Target, large ribosomal subunit protein uL24 from Candidatus Uhrbacteria: MTIKTGDNVKILLGKDRGKVGKVVQIFPAYQKVVVEGLNMMKKHLKKRGKQAGKKIEYASPMHISNVALVGKDGKTAGRIGVSTTEKDGKIHKHRVLRHAGAEEVIE

Starting binder, a nanobody (VHH): QVQLQESGGGLVQAGGSLRLSCAASGSSGILFWMGWYRQAPGKEREQVAGIYLGDITNYADSVKGRFTISRDNDTVYLQMNSLKPEDTAVYYCAAELESGSDDDDDPDYWGQGTQVTVSS

Predicted complex (target, then binder):
């Protein structure tokens, strides 16, 4: 899974389509991510010990097929690629954002 | 079928620190909530800290400012600073699936517990 915590992503489908948010959690085994403030759901929390029950809103995980990586400008969405460079005899891999024939390194 | 394994407990002097870890395995879905409970001898089990999806956290009043919960994937951590003898207890990791919605007040899954002892 190439999306990482801290990335900005654009939502491609559903109620938040077109919105951009920061990835705050990843779940590679399920190919899902949590985007801060997006895909918000309500859940009733039951009483836990001495704490009273309450209702909360939380950002529900969404499948990575429903998001697109956004560049450093916070607006440009594109495909994730990997490029390599050689420094001091060592191979380094970098994530890149590909959009309109251009590449942007995003690490 | 979710299995929770705690580590990091032990004996520490008052004012010291410990970091508890709990790794979940065997889950059939994403854990909506992970957290820590504790039980001292002769007392009721109480929630210490919890963390929901989206890094929403909560703490018992008795530990606010001293304990910090954090989560990475299916592993939850409890950083315990400025420990007091009153923090002595068995600490249990607990978790809930996102799909869990029964009427039970207790978490769906529990660890075996790890002892924390704070000497004066």
């Amino acid at each position: 899974m190439t999306i990482k915590t801290g990335d900005n992503v654009k939502i491609l489908l559903g109620k938040d389509r077109g919105k951009v948010g920061k990835v705050v959690q990843i779940f590679p085994a399920y190919q899902k991510v949590v985007v801060e403030g997006l895909n918000m759901m309500k859940k009733h929390l039951k009483k836990r010990g001495k704490q009273a029950g309450k209702k909360i809103e939380y950002a529900s995980p969404m499948h990575i097929s429903n998001v697109a990586l956004v560049g450093k400008d916070g607006k440009t969405a594109g495909r994730i690629g990997v490029s390599t460079t050689e420094k001091d005899g060592k191979i380094h891999k970098h994530r890149v954002l590909r959009h309109a024939g251009a590449e942007e390194v995003i690490e | 079928q979710v299995q929770l394994q705690e580590s990091g407990g032990g004996l520490v002097q008052a004012g010291g620190s410990l970091r508890l870890s709990c790794a979940a395995s065997g889950s059939s879905g994403i854990l909506f909530w992970m957290g820590w409970y504790r039980q001292a001898p002769g007392k009721e089990r109480e929630q210490v800290a919890g963390i929901y999806l989206g890094d929403i956290t909560n703490y018992a009043d008795s530990v606010k400012g001293r304990f910090t919960i954090s989560r990475d994937n299916d592993t939850v951590y409890l950083q315990m600073n400025s420990l007091k003898p009153e923090d002595t207890a068995v600490y249990y990791c607990a978790a809930e699936l996102e799909s869990g919605s029964d009427d039970d007040d207790d978490p769906d899954y529990w660890g075996q517990g790890t002892q924390v002892t704070v000497s004066s």

The site runs across the target's strands and neighboring loops. It combines a hydrophobic patch (Phe27, Tyr58 and Pro61, with Tyr30 on a nearby helix), the polar Gln25, and a basic stretch that includes Lys43, Lys46 and Arg48. All structures and binding effects here are computed, and none is measured. Residues are numbered sequentially along each chain, without an antibody numbering scheme. Every mutation is made in the binder, on the best design so far, called the template.

Trial 1 changes isoleucine 30 to phenylalanine in CDR1 and aspartate 55 to leucine in CDR2. Ile30 rests against target Phe27, Tyr30, Lys32 and Pro61, while Asp55 grazes target Val24 and Gln25. The variant seems, in the model, to bind about as strongly as the template, which is kept. Phe30 covers the same patch except for Lys32, and Leu55 lies against target Gln25. Binder Leu53 loses target Phe27, so gains and losses may cancel.

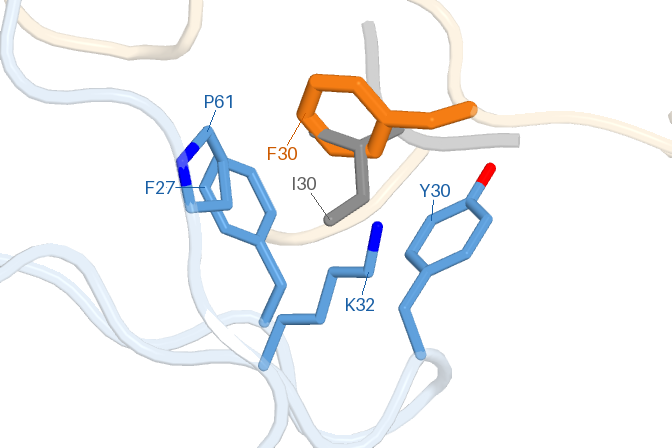
Isoleucine 30 to phenylalanine beside target Phe27, Tyr30, Lys32 and Pro61, with the old side chain gray, the new one orange and target residues blue. Only one of the repeated predictions is pictured each time, with dashes for its possible hydrogen bonds; the text follows the consensus of the predictions, so the two can differ.

Trial 2 changes glutamate 98 to valine and aspartate 102 to tyrosine, both in CDR3. Glu98 hydrogen-bonds to target Ser60 and, through backbone, to Lys43; Asp102 has a backbone hydrogen bond to target Lys46. With both in place, the binder is predicted to bind as before, and the template stays. Those bonds disappear, but Tyr102 settles against target Leu45, perhaps in compensation.

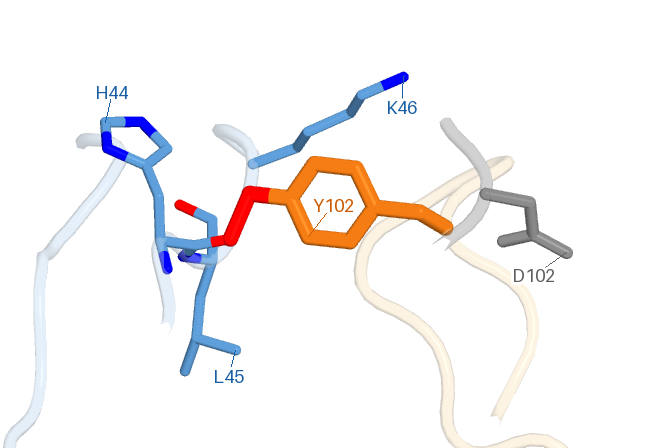
Aspartate 102 to tyrosine near target His44, Leu45 and Lys46.

Trial 3 changes isoleucine 30 to aspartate and, in CDR3, aspartate 105 to tryptophan. Ile30 sits on the hydrophobic patch, and Asp105 skims target Lys47 and Arg48. Predicted engagement with the target fades, so both are dropped. The model finds no reliable placement for this variant. Burying a carboxylate against aromatic rings would be costly, but the tryptophan could also be responsible.

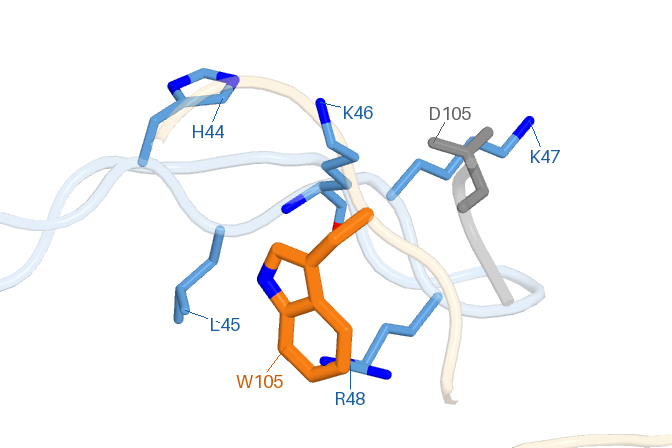
Aspartate 105 to tryptophan, overlaid on the template's pose, near target His44, Leu45, Lys46, Lys47 and Arg48.

Trial 4 changes aspartate 55 to asparagine alone. Asp55 makes only glancing contact with target Val24 and Gln25. Computed binding surpasses that of the template, and the variant replaces it. Asn55 lies against target Gln25 and hydrogen-bonds to it and to the Val24 backbone, although binder Glu98 loses its bond to target Lys43. An amide can donate hydrogen bonds where a carboxylate only accepts them, which probably suits this uncharged edge.

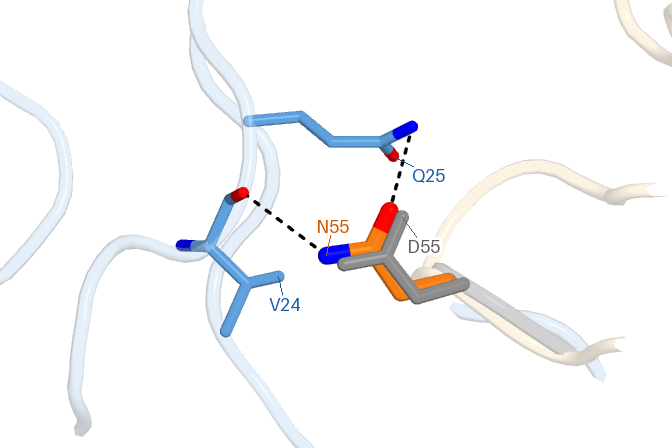
Aspartate 55 to asparagine beside target Val24 and Gln25.

Trial 5 changes isoleucine 56 to valine in CDR2 and aspartate 105 to leucine. Binder Ile56 leans on target Tyr58, and Asp105 brushes target Lys46, Lys47 and Arg48. Binding is expected to increase, and both mutations enter the template. Val56 only grazes target Glu57, and Leu105 has no lasting partner. The benefit may be indirect, since framework Glu44 gains a salt bridge to target Lys50 and binder Gln47 a hydrogen bond to target Gln51.

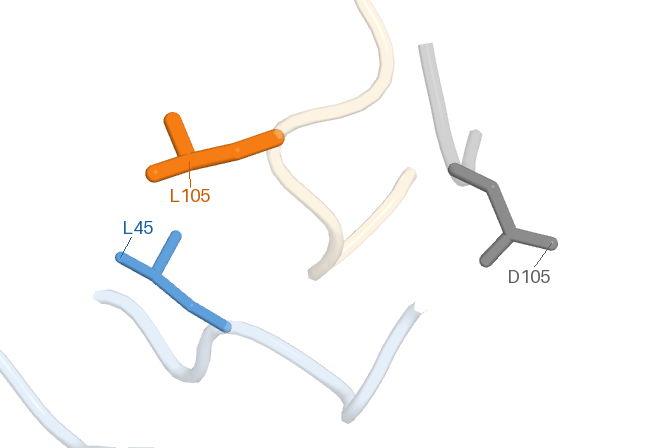
Aspartate 105 to leucine near target Leu45, with the previous binder overlaid on the new pose.

Trial 6 changes glycine 29 to asparagine and phenylalanine 32 to glycine in CDR1, plus leucine 97 to glutamate in CDR3. Gly29 has a backbone hydrogen bond to target Tyr30, Phe32 contacts target Lys43, Ile56 and Tyr58, and Leu97 has no regular partner. The modelled variant appears to bind about as strongly as the template and is set aside. The Tyr30 bond and the ring's contacts vanish, but the binder repositions, bringing its Tyr52 onto target Lys43 and its Gln47 onto target Leu45. That shift may offset the missing ring.

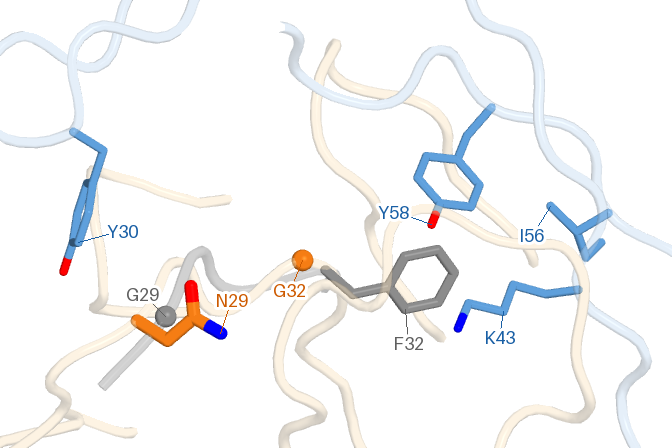
Phenylalanine 32 to glycine and glycine 29 to asparagine, with target Tyr30, Lys43, Ile56 and Tyr58.

Trial 7 changes glycine 29 to proline, phenylalanine 32 to glycine and, in CDR3, aspartate 104 to serine. Gly29 and Phe32 start with the same contacts, and Asp104 lightly touches target His44, Leu45, Lys46 and Arg48. With these mutations, the binder is predicted to hold the target more loosely, and the template stands. Pro29 merely grazes target Tyr30, while Gly32 and Ser104 have no persistent contacts. Binder Tyr52 reaches target Tyr58, but this time the rearrangement apparently falls short.

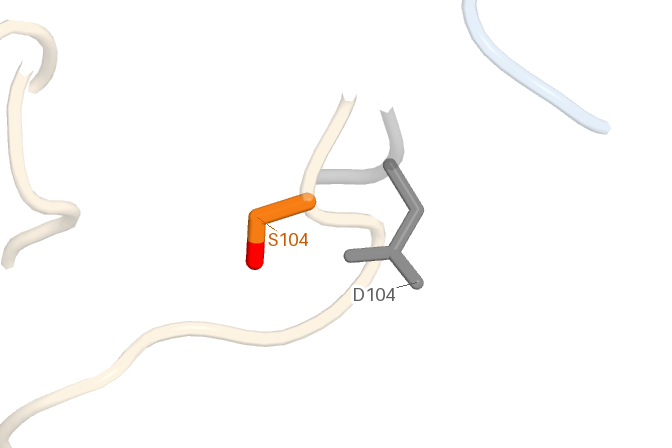
Aspartate 104 to serine, with the previous binder overlaid on the new pose and no target residue close enough to draw.

Trial 8 changes glutamate 98 to phenylalanine. Glu98 hydrogen-bonds to target Ser60. Modelled engagement likely remains steady, leaving the template unchanged. Phe98 lies against target Tyr58 and Pro61, and binder Leu53 gains a backbone-to-backbone hydrogen bond with target Ala59. Lost hydrogen bonds to target Ser60, Gln25 and Gln51 may balance these gains.

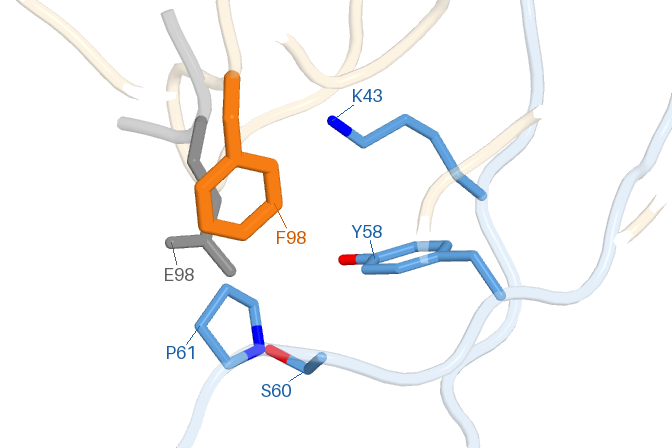
Glutamate 98 to phenylalanine among target Lys43, Tyr58, Ser60 and Pro61.

Trial 9 changes glycine 29 to proline and phenylalanine 32 to alanine. Gly29 bonds to target Tyr30, and Phe32 spans target Lys43, Ile56 and Tyr58. Predicted binding trails that of the template, so neither is kept. Pro29 loses the hydrogen bond, and Ala32 makes no stable contact. A methyl group probably cannot fill the ring's space, though the two mutations are not separated here.

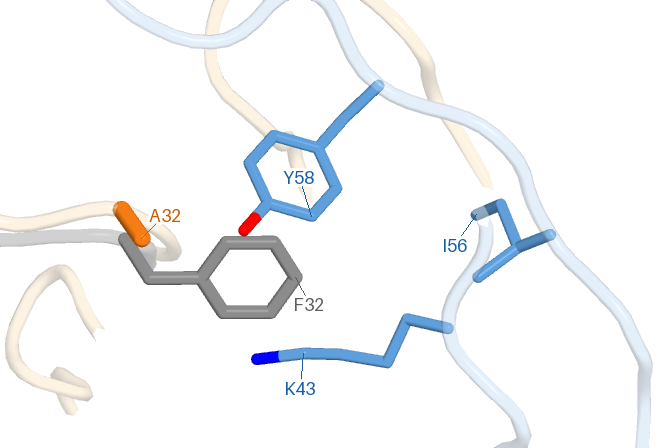
Phenylalanine 32 to alanine facing target Lys43, Ile56 and Tyr58.

Trial 10 changes glycine 29 to proline, glutamate 98 to phenylalanine and aspartate 104 to serine. The old residues respectively bond to target Tyr30, bond to target Ser60 and skim the basic stretch. Binding is expected to rise, and all three join the template. Phe98 again covers target Tyr58 and Pro61, and the backbone bond between binder Leu53 and target Ala59 returns. Pro29 and Ser104 make only faint contact and may act through loop shape. Phe98 alone was neutral, so the gain seems to need the combination. Pro29 and Ser104 are evidently tolerated here, which points to the loss of Phe32 as the likelier problem in trials 7 and 9.

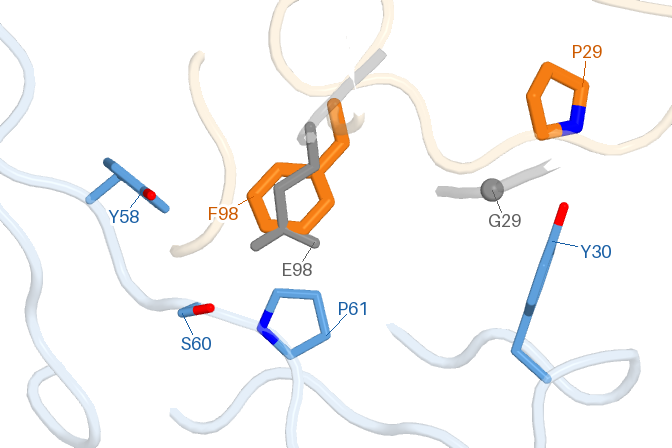
Glutamate 98 to phenylalanine and glycine 29 to proline, with target Tyr30, Tyr58, Ser60 and Pro61.

Trial 11 changes asparagine 58 to aspartate in CDR2 and glutamate 96 to lysine in CDR3. Asn58 just reaches target Lys54, and Glu96 by now has no steady partner. The variant seems, by prediction, to bind more strongly, and it becomes the template. Asp58 forms a salt bridge with target Lys54, while Lys96 stays unengaged. Framework Arg71 also gains a hydrogen bond to target Gln25, and binder Asp102 a backbone bond to target Lys43. The new charge pair is a plausible cause, but it is not tested alone.

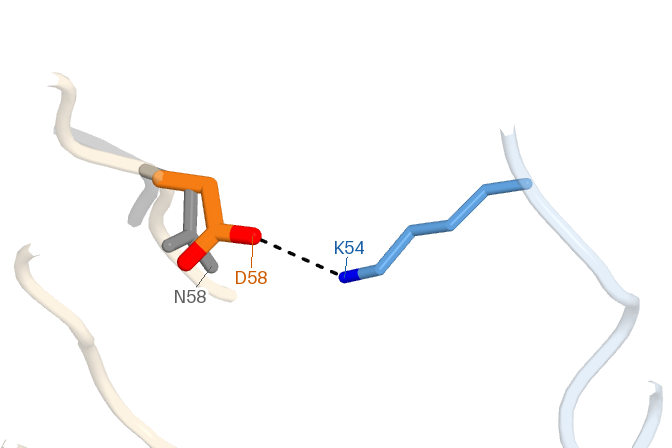
Asparagine 58 to aspartate beside target Lys54.

Trial 12 changes valine 56 to phenylalanine and phenylalanine 98 to leucine. Val56 brushes target Glu57 and Tyr58, and Phe98 covers target Tyr58 and Pro61. With this pair, modelled binding loosens, and the template is retained. Phe56 reaches target Met40 and Tyr58, but Leu98 holds only Pro61, and binder Asp102 loses its bond to target Lys43. The ring at 56 may be a poor substitute for the one at 98, or may itself disturb the fit.

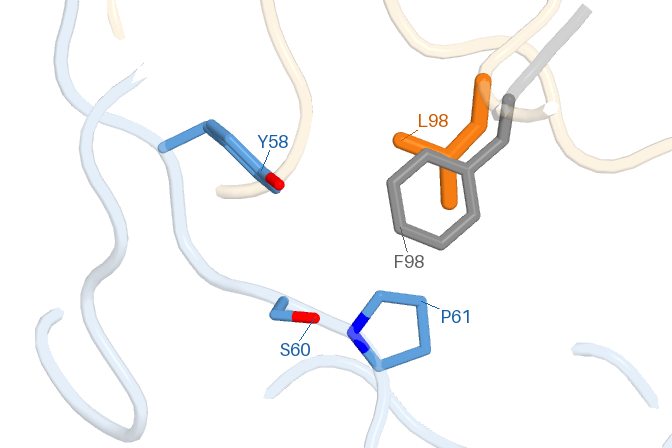
Phenylalanine 98 to leucine near target Tyr58, Ser60 and Pro61.

Trial 13 changes serine 28 to asparagine in CDR1 and aspartate 103 to leucine in CDR3. Ser28 grazes target Tyr30; Asp103 lies along target Lys46, forming a salt bridge and a backbone-to-backbone hydrogen bond. Computed engagement holds steady, and the template stays. Asn28 remains peripheral, and Leu103 keeps everything but the salt bridge. This suggests that backbone pairing and packing matter more here than charge.

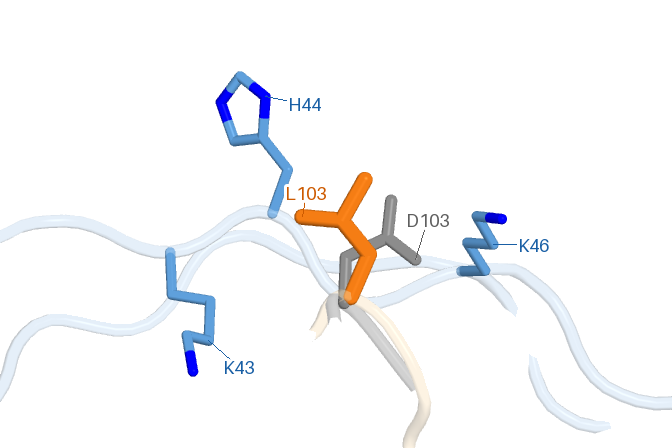
Aspartate 103 to leucine with target Lys43, His44 and Lys46.

Trial 14 changes leucine 53 to alanine in CDR2, with phenylalanine 98 to tyrosine and serine 99 to glycine in CDR3. Leu53 nestles among target Phe27, Tyr58 and Pro61 and pairs with the Ala59 backbone. Phe98 shares Tyr58 and Pro61, and Ser99 has a backbone hydrogen bond to target Lys43. Predicted binding falls far behind that of the template, and the variant is discarded. Ala53 keeps only the backbone bond, Tyr98 loses target Tyr58, and Gly99 disengages. Thinning the hydrophobic core while loosening CDR3 probably explains the large drop.

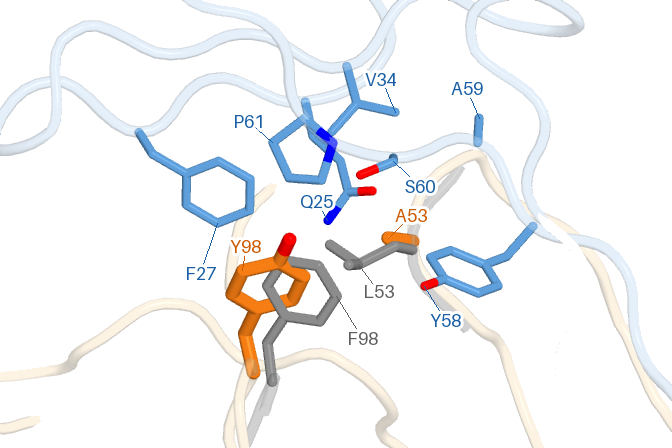
Leucine 53 to alanine and phenylalanine 98 to tyrosine, with target Gln25, Phe27, Val34, Tyr58, Ala59, Ser60 and Pro61.

Trial 15 changes leucine 53 to tyrosine alone. Leu53 occupies the hydrophobic patch and bonds to the backbone of target Ala59. Binding is expected to decrease, so leucine stays. Tyr53 has the same partners, but binder Ile30 and Phe98 both lose target Pro61. The larger ring probably crowds its neighbors.

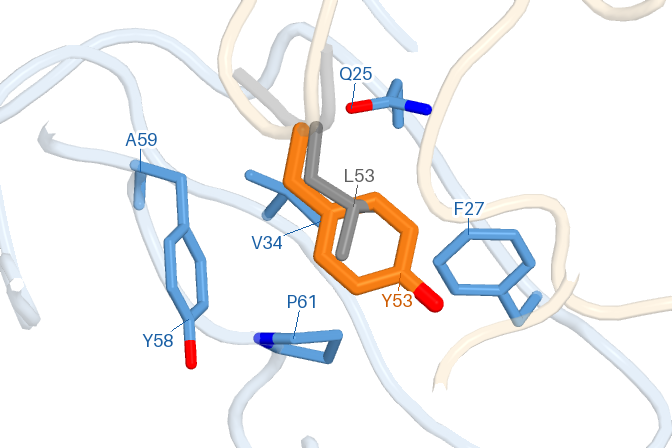
Leucine 53 to tyrosine among target Gln25, Phe27, Val34, Tyr58, Ala59 and Pro61.

Trial 16 changes serine 28 to isoleucine. Ser28 only skirts target Tyr30. The variant appears in the model to bind about as strongly as the template and is not carried forward. Ile28 is just as peripheral, so added hydrophobic surface likely has little to do here. Binder Ile30 loses target Pro61 without evident cost.

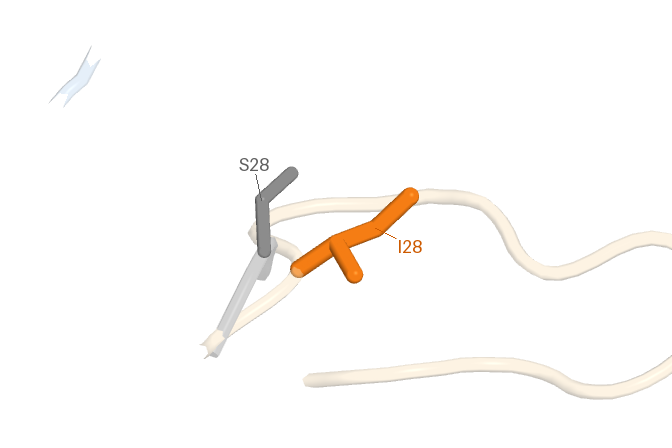
Serine 28 to isoleucine, with no target residue close enough to draw.

The best design overall comes from trial 11: QVQLQESGGGLVQAGGSLRLSCAASGSSPILFWMGWYRQAPGKEREQVAGIYLGNVTDYADSVKGRFTISRDNDTVYLQMNSLKPEDTAVYYCAAKLFSGSDDSLDPDYWGQGTQVTVSS

It carries Pro29, Asn55, Val56, Asp58, Lys96, Phe98, Ser104 and Leu105. It is predicted to bind far better than the starting nanobody, with moderate confidence in the modelled interface.

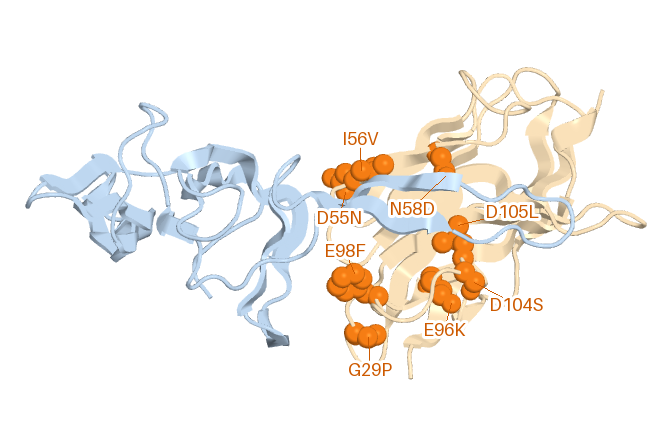
The final complex, with the target pale blue, the binder pale orange and side chains that differ from the start as orange spheres.

For this target, the predictions favor a closely fitted hydrophobic cluster over its Phe27, Tyr58 and Pro61. The binder supplies a medium aliphatic side chain at 53, a hydrophobe at 30 and, in the best combination, phenylalanine at 98. A further ring at 32 covers target Lys43, Ile56 and Tyr58. Around this core, the predictions favor a neutral amide at binder position 55 near target Gln25, an acid at 58 facing target Lys54, and CDR3 backbone bonds to target Lys43 and Lys46. Binder Glu44 and Asp106 add salt bridges to target Lys50 and Arg48, whereas the charge at 103 and the choice of side chain at 28 seem to matter little. The clearest thing to avoid is a bulky ring at 53. On evidence from combined mutations only, the predictions also argue against shrinking 53 or 32, placing an acid at 30, and exchanging Phe98 for leucine or tyrosine.